Mutating a nanobody against a DUF3127 domain-containing protein

The target is a DUF3127 domain-containing protein from Oscillospiraceae: MKVIGFRKSSFKGDDGQTVSGVNLFLTEKCEKGEGQSCDRVYITDQRLTACGYTPKIGDEVKLEYNRYGKCSGVRLAKF

The starting nanobody, numbered sequentially along its chain: QVQLVETGGGLVQPGGSLRLSCTASGFTFDDSVMTWYRQAPGKQRELVAVIDDDGTKTNYTDSVRGRFTISRDNTKNMVYLQMNSLKPEDTAVYYCNVEDSSSWGQGTQVTVSS

Backbone model:
């Protein structure tokens, strides 16, 4: 998936703490359709630190998810 | 309520090793990023190491990279910090914490002195 944008986001969590992170805006080609699909994926700042990813427009990335459906990692797809 | 209990600190000679443990409760442990911090007297608390929810991704501050290893056991709700090749500048109170939490344990004192 290709990063086409990102936005810093902060909000109150369920227990009232501030949660900081990034919304990634991503595209990929519709393999058996036309045009591109696009997604908005949220990942916390601490998860970005753990995986060592810094958002940059134009990056080709692979997303990783945990069993709770949260995006838990982002890594560059090497070419 | 988040509860964090750090253990395993102590007095050690330079070049020695310690293993810190953190017992965690009050949150979904296997969906949480865990972090070790340290605070020396008169200094701000600093990040030491971070580990993601399944333990496959870790990162370290530069001064400990290659000497310290963060790990976790999600079956026991525990996080560890293996500290090797300890130096006097590693002397601090060490704290674990959970992603985005404002709750802190008492910490565990590590003192590296000859």
């Amino acid at each position: 998936m290709k990063v086409i944008g990102f936005r810093k986001s902060s909000f109150k969590g369920d227990d009232g703490q501030t949660v900081s992170g990034v919304n990634l805006f991503l595209t990929e080609k519709c393999e058996k359709g036309e045009g591109q699909s696009c997604d908005r994926v949220y990942i916390t700042d601490q998860r970005l630190t753990a995986c060592g990813y810094t958002p940059k427009i134009g990056d080709e990335v692979k997303l990783e998810y945990n069993r709770y459906g949260k995006c838990s990692g982002v890594r560059l797809a090497k070419f | 309520q988040v509860q964090l209990v750090e253990t395993g600190g102590g007095l050690v000679q330079p070049g020695g090793s310690l293993r810190l443990s953190c017992t965690a409760s009050g949150f979904t442990f296997d969906d949480s990023v865990m972090t070790w911090y340290r605070q020396a007297p008169g200094k701000q608390r600093e990040l030491v190491a971070v580990i993601d929810d399944d333990g496959t991704k870790t990162n370290y501050t530069d001064s400990v990279r290659g000497r310290f290893t963060i790990s976790r056991d999600n079956t026991k709700n525990m996080v560890y910090l293996q500290m090797n090749s300890l130096k006097p500048e590693d002397t601090a109170v060490y704290y674990c914490n959970v992603e985005d939490s404002s709750s802190w344990g008492q910490g565990t004192q590590v003192t590296v002195s000859s």

All structures and binding effects described here come from computer predictions, not laboratory measurements.

Problem: Is the variant with Asp53→Tyr and Lys57→Gly, both in the binder's CDR2 loop, predicted to be the better binder?

Solution: No, it is predicted to be worse than the start. An acid becomes an aromatic ring and a long, positive side chain disappears, but neither design has a reliable placement on the target, so contacts cannot explain the result.

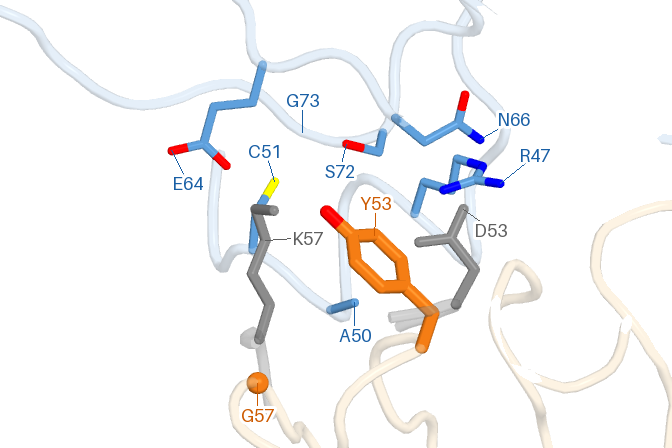
Asp53→Tyr and Lys57→Gly near target Arg47, Glu64 and Asn66, with old side chains gray, new ones orange and target residues blue. These views use one predicted model apiece and draw its polar contacts as dashes; some don't hold up in repeat predictions, and the text doesn't count them.

Problem: True or false: Asp53→Tyr alone weakens predicted binding.

Solution: True, it becomes weaker. The binding geometry remains uncertain, but the tyrosine is unfavorable even with binder Lys57 intact.

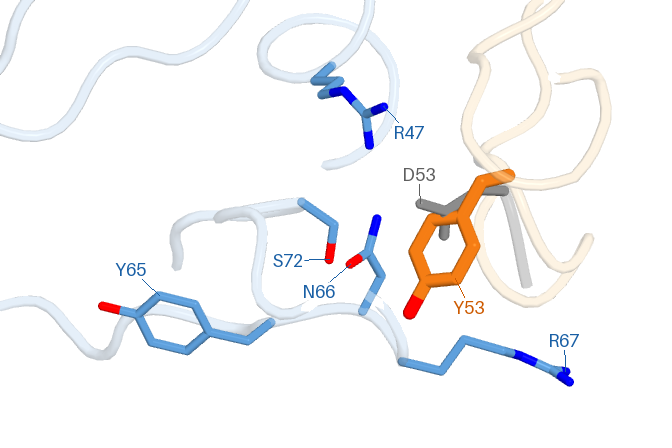
Asp53→Tyr beside target Arg47, Asn66 and Arg67.

Problem: Is modelled binding impaired by Asp53→Ala?

Solution: Yes, it is impaired. There are no dependable contacts to inspect, though a loss with little alanine suggests that tyrosine's bulk is not the whole story.

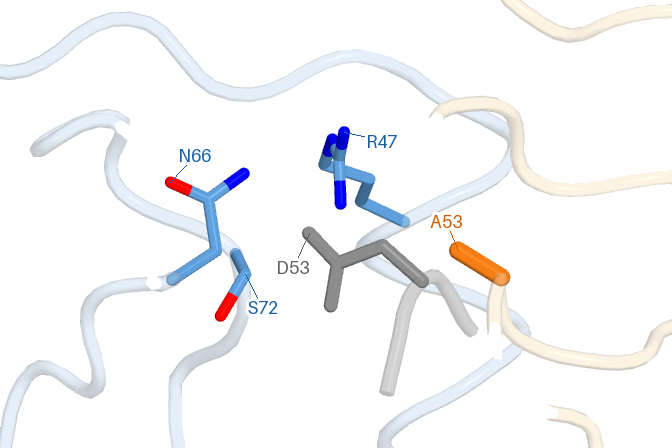
Asp53→Ala with target Arg47, Asn66 and Ser72.

Problem: Is the variant with Asp31→Glu, in CDR1, a weaker or stronger partner for the target?

Solution: Weaker, the prediction suggests. The side chain keeps its charge and grows by one carbon, but the complex is too uncertain to show why that matters.

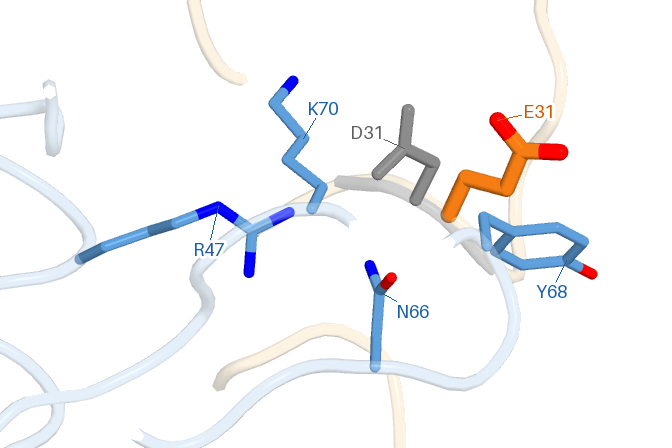
Asp31→Glu near target Asn66, Tyr68 and Lys70.

Problem: Does the Asp53→Ser variant gain or lose affinity for the target?

Solution: It loses predicted affinity, again without a trustworthy structure. Aromatic, small and polar replacements all trail aspartate, which hints that its carboxylate matters. The start remains the best design so far.

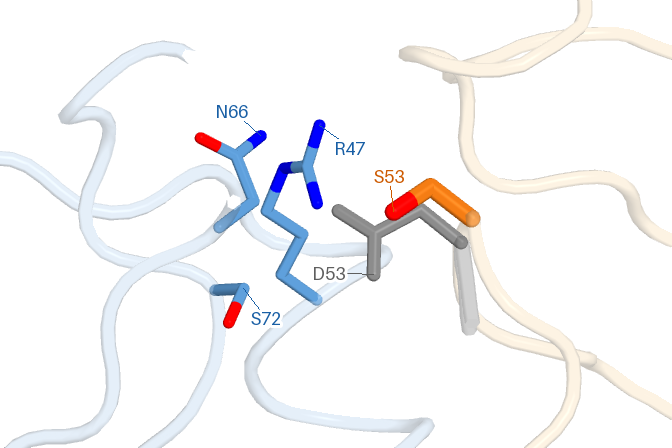
Asp53→Ser with target Arg47, Asn66 and Ser72.

Problem: How does Asp31→Asn change binding?

Solution: It boosts predicted binding, making this the best design so far. The nanobody now settles into a credible position, where Asn31 hydrogen-bonds to target Asn66, rests against target Tyr68 and makes a backbone hydrogen bond with target Arg47. Asparagine is close to aspartate in size, so the benefit probably comes from losing the charge or gaining an amide that can donate hydrogen bonds.

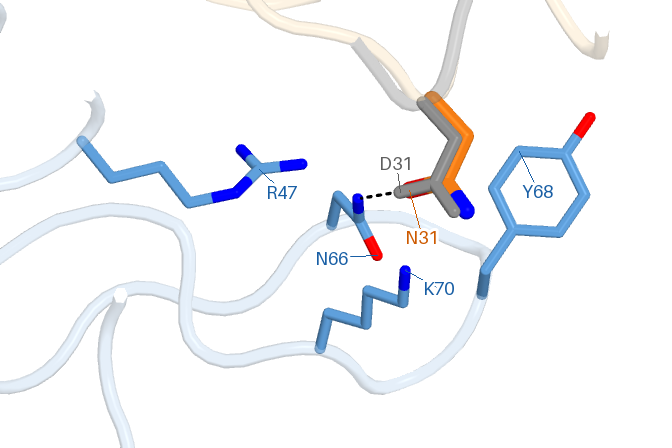
Asp31→Asn among target Arg47, Asn66, Tyr68 and Lys70.

Problem: Is a variant combining Ser32→Tyr in CDR1 with Asp52→Asn and Lys57→Met in CDR2 predicted to bind better?

Solution: Yes, it is predicted to be better, and all three mutations carry forward. Binder Lys57 lies against target Ala50 and Cys51 and forms a salt bridge with Glu64. Methionine gives up that bridge and lays its flexible, nonpolar chain against target Cys51, Gly73 and Arg75. Binder positions 32 and 52 only graze the target before and after, while binder Asn31 gains a backbone hydrogen bond with target Lys70. The new packing may help, but no single mutation can take the credit.

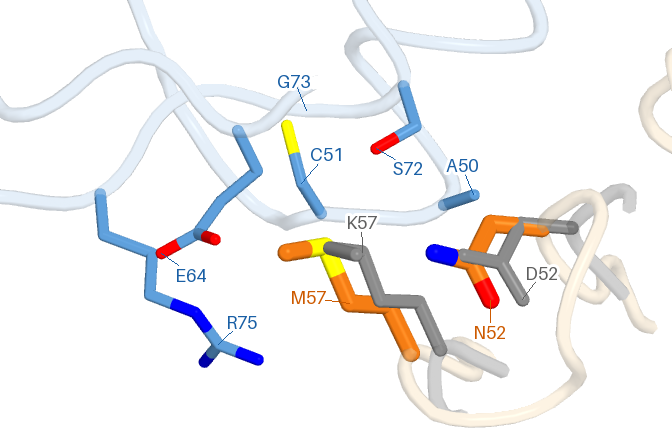
Lys57→Met and Asp52→Asn near target Cys51, Glu64, Gly73 and Arg75.

Problem: True or false: Thr28→Ser and Asn31→Asp in CDR1, with Ser102→Tyr in CDR3, weaken predicted binding.

Solution: True, it weakens. Without threonine's methyl group, binder position 28 loses most of its contact with target Tyr68. Binder Asp31 keeps asparagine's contacts and adds a salt bridge to target Lys70, while binder Tyr102 leans on target Gln17 and hydrogen-bonds to the Thr18 backbone. These additions apparently fail to offset the lost packing or the return of an acid at 31.

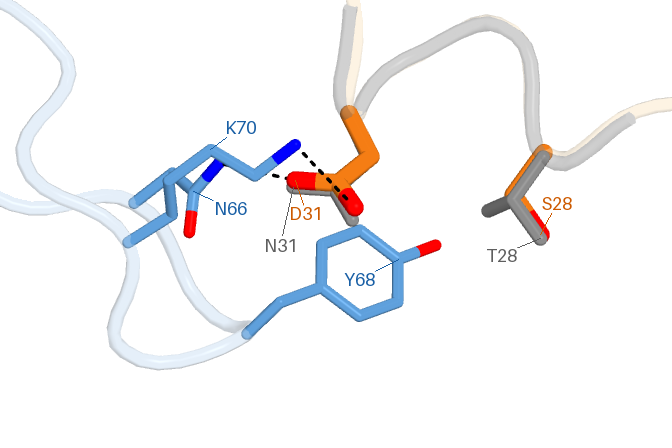
Asn31→Asp and Thr28→Ser beside target Asn66, Tyr68 and Lys70.

Problem: Is binding impaired by Asp100→Ser and Ser102→Glu in CDR3?

Solution: Not at all; it is predicted to improve, and both mutations are kept. Binder position 100 loses a backbone hydrogen bond with target Gln17 but stays against Val19. Where binder Ser102 only brushes target Asp15 and Gln17, the longer glutamate presses against Gln17 and hydrogen-bonds to the Thr18 backbone. Moving the acid along the loop may suit this target strand, though the two effects cannot be separated.

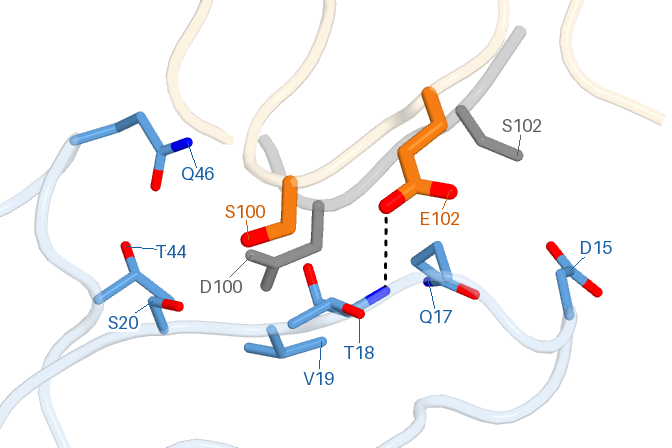
Asp100→Ser and Ser102→Glu along target Gln17, Thr18 and Val19.

Problem: Is the variant with Ile51→Leu in CDR2, plus Glu99→Asp and Ser100→Ile in CDR3, a weaker or stronger partner?

Solution: Much weaker, by prediction, and no longer reliably placed. Beforehand, binder Ile51 skims target Ala50, binder Ser100 sits on target Val19, and binder Glu99 hydrogen-bonds to target Thr44 and forms a salt bridge with Arg47. The shorter aspartate may not reach both partners, although the other mutations could also contribute.

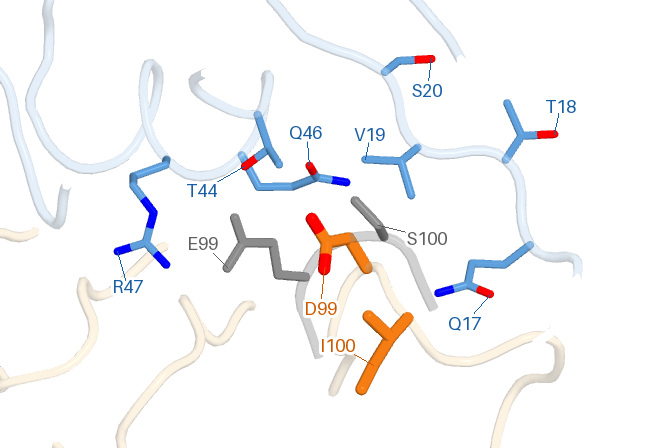
Glu99→Asp and Ser100→Ile, overlaid on the earlier design's pose, near target Val19, Thr44 and Arg47.

Problem: Does a variant with Asp30→Glu in CDR1, plus Thr58→Glu and Asn59→Thr in CDR2, gain or lose affinity?

Solution: It loses a great deal of predicted affinity, and its placement becomes uncertain. In the best design so far, binder Asp30 forms a salt bridge with target Arg67 and a hydrogen bond with Tyr68. Binder Asn59 hydrogen-bonds to the target's Thr49 backbone and rests on Ala50, which binder Thr58 hardly reaches. Such polar bonds depend on distance and angle, so even similar side chains might break them, but the culprit is not isolated.

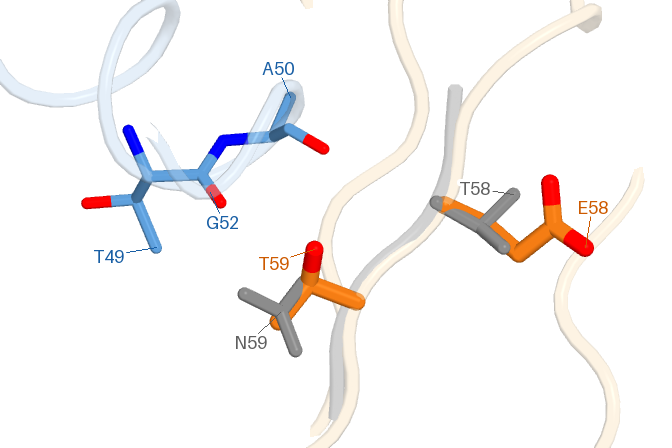
Asn59→Thr and Thr58→Glu, overlaid on the earlier design's pose, beside target Thr49, Ala50 and Gly52.

Problem: Briefly, how do Asp53→Glu and Ser100→Asp change binding?

Solution: They sharply erode predicted binding. Binder Glu53 keeps aspartate's salt bridge to target Arg47 and hydrogen bond to Asn66, but loses contact with Ser72. Binder Asp100 leaves target Val19 and only grazes Thr44.

Elsewhere, binder Met57 comes off target Gly73, and binder Glu102 loses its packing against target Gln17 and nears the like-charged Asp14. Binder Arg45 gains a salt bridge to target Asp15, and binder Asn59 gains packing against target Thr49, but these apparently cannot make up for the disturbed fit.

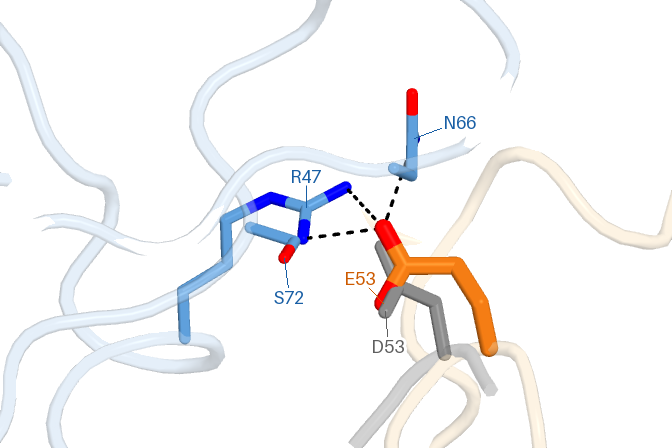
Asp53→Glu with target Arg47, Asn66 and Ser72.

Problem: Is the variant with Thr58→Ser and Ser100→Gly predicted to be the better binder?

Solution: No, it is predicted to be worse. Binder position 58 remains at the fringe of target Ala50, while position 100 trades its packing against target Val19 for glancing contacts with Gln17, Val19 and Gln46. Glycine may cost both contact and loop rigidity, though it is not tested alone.

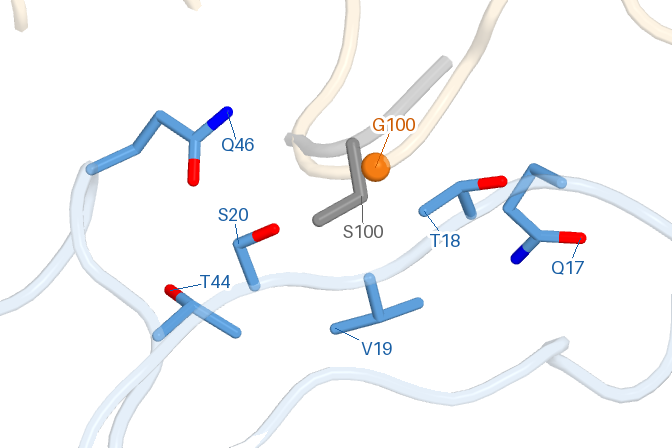
Ser100→Gly near target Gln17, Val19 and Gln46.

Problem: True or false: Glu99→Ser makes the nanobody a weaker binder.

Solution: True, it is predicted to be far weaker, with no dependable bound arrangement. Serine is short and neutral, so it cannot replace the salt bridge to target Arg47 and may not reach Thr44. As a lone mutation, it points to binder Glu99 as an anchor.

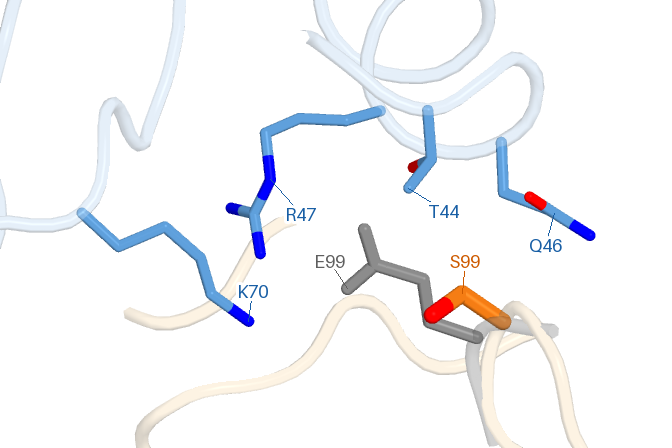
Glu99→Ser, overlaid on the earlier design's pose, near target Thr44, Gln46 and Arg47.

Problem: Is modelled binding impaired by Val33→Phe in CDR1 together with Asn52→Asp and Glu99→Thr?

Solution: Yes, severely, and the complex is again poorly defined. Binder Val33 normally nestles against Gln46 and Arg47 on the target's helix, where phenylalanine might be crowded, while binder Asn52 makes only faint contacts. Losing Glu99 could be enough to explain the drop.

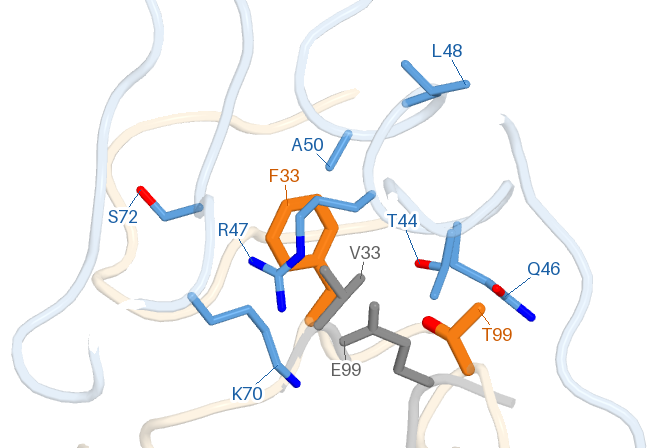
Glu99→Thr and Val33→Phe, overlaid on the earlier design's pose, with target Thr44, Gln46 and Arg47.

Problem: Is the Ile51→Thr variant a weaker or stronger partner for the target?

Solution: Stronger, the prediction suggests, and it becomes the best design so far. Both side chains make minimal contact with target Ala50, but the neighboring binder Asn52 gains a hydrogen bond to the backbone of target Ser72. The smaller, polar threonine may act indirectly by adjusting how CDR2 sits.

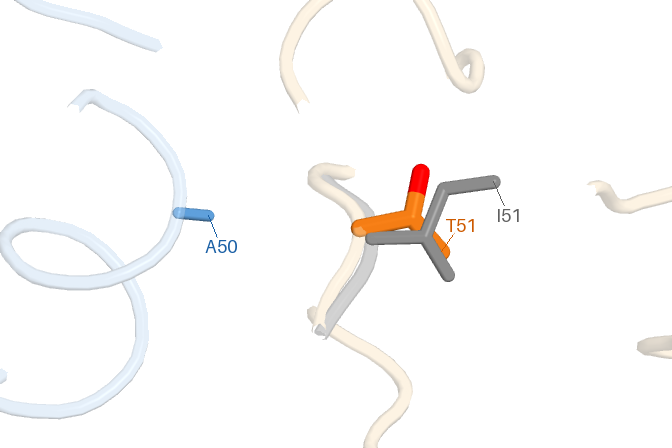
Ile51→Thr beside target Ala50.

Problem: Does the Asp30→Tyr variant gain or lose affinity?

Solution: It loses predicted affinity. The new ring still lies against target Tyr68, but the hydrogen bond to that residue and the salt bridge to target Arg67 vanish. Binder Thr28 and Asn31 also lose their packing against Tyr68, although binder Met57 picks up target Glu64. This target loop seems to prefer a compact, oppositely charged partner to extra aromatic surface.

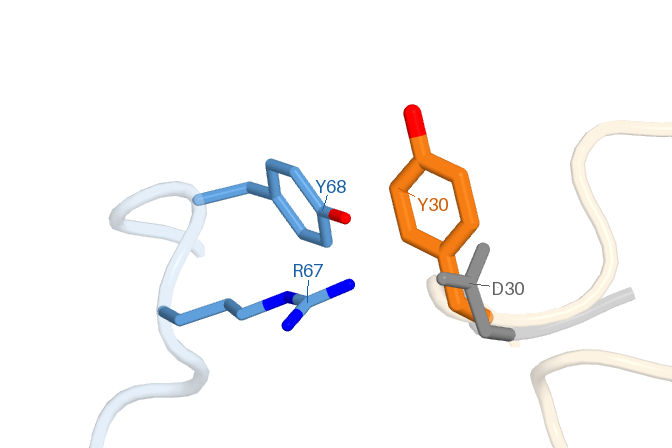
Asp30→Tyr with target Arg67 and Tyr68.

Problem: In short, how does Met57→Gln change binding?

Solution: It erodes computed binding. Glutamine stays against target Cys51 and Arg75 but loses Gly73. Since the two side chains are similar in length, this patch probably favors methionine's nonpolar character.

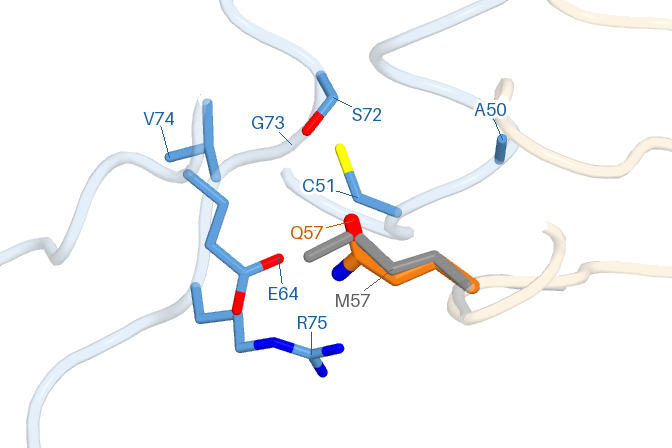
Met57→Gln near target Cys51, Gly73 and Arg75.

Problem: Is the Asn31→Ser variant predicted to be the better binder?

Solution: No, it is predicted to be comparable, so asparagine stays. Serine preserves the hydrogen bond to target Asn66, the packing against Tyr68 and the backbone bond with Lys70. It adds a backbone bond with target Arg47, while binder Glu99 loses its packing against target Gln46. Either small, neutral, polar residue appears to serve here.

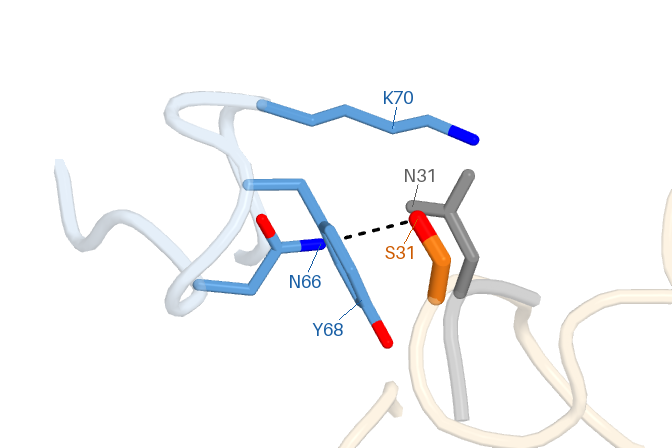
Asn31→Ser beside target Asn66, Tyr68 and Lys70.

The best design overall is: QVQLVETGGGLVQPGGSLRLSCTASGFTFDNYVMTWYRQAPGKQRELVAVTNDDGTMTNYTDSVRGRFTISRDNTKNMVYLQMNSLKPEDTAVYYCNVESSESWGQGTQVTVSS

It carries Asp31→Asn, Ser32→Tyr, Ile51→Thr, Asp52→Asn, Lys57→Met, Asp100→Ser and Ser102→Glu. It is predicted to bind far better than the start, with a confidently modelled interface.

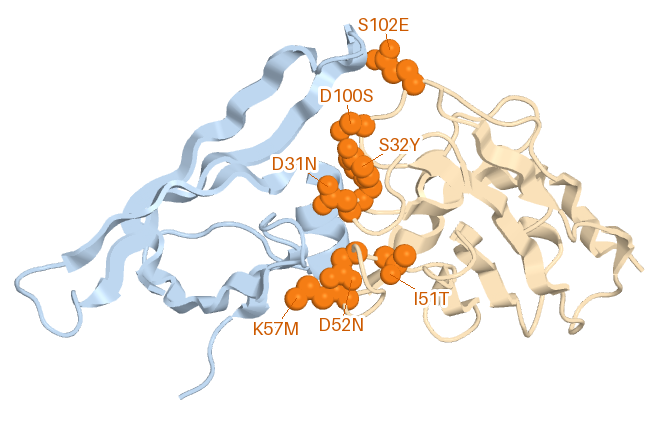
The final complex, with the target pale blue, the binder pale orange and side chains that differ from the start as orange spheres.

The predictions favor a binder that meets the target's Arg47 and Arg67 with well-placed acids. Binder Glu99 and Asp53 both pair with Arg47 while hydrogen-bonding to target Thr44 and Asn66, respectively, and binder Asp30 pairs with Arg67. Binder position 31 instead does best with neutral asparagine or serine, lying against target Tyr68 alongside binder Thr28.

Around these anchors, the favored design sets Val33, Val50 and Asn59 against the target's helix and nonpolar Met57 against target Cys51, Gly73 and Arg75. Threonine at binder position 51 seems to help Asn52 reach the target's backbone. Binder Ser100 and Glu102, favored as a pair, cover the target strand from Gln17 to Val19.

The predictions argue most strongly against replacing binder Glu99, and also against removing the acids at 30 or 53, putting an acid at 31, or swapping Met57 for a polar amide. An extra salt bridge is no guarantee of better predicted binding when the surrounding packing is lost.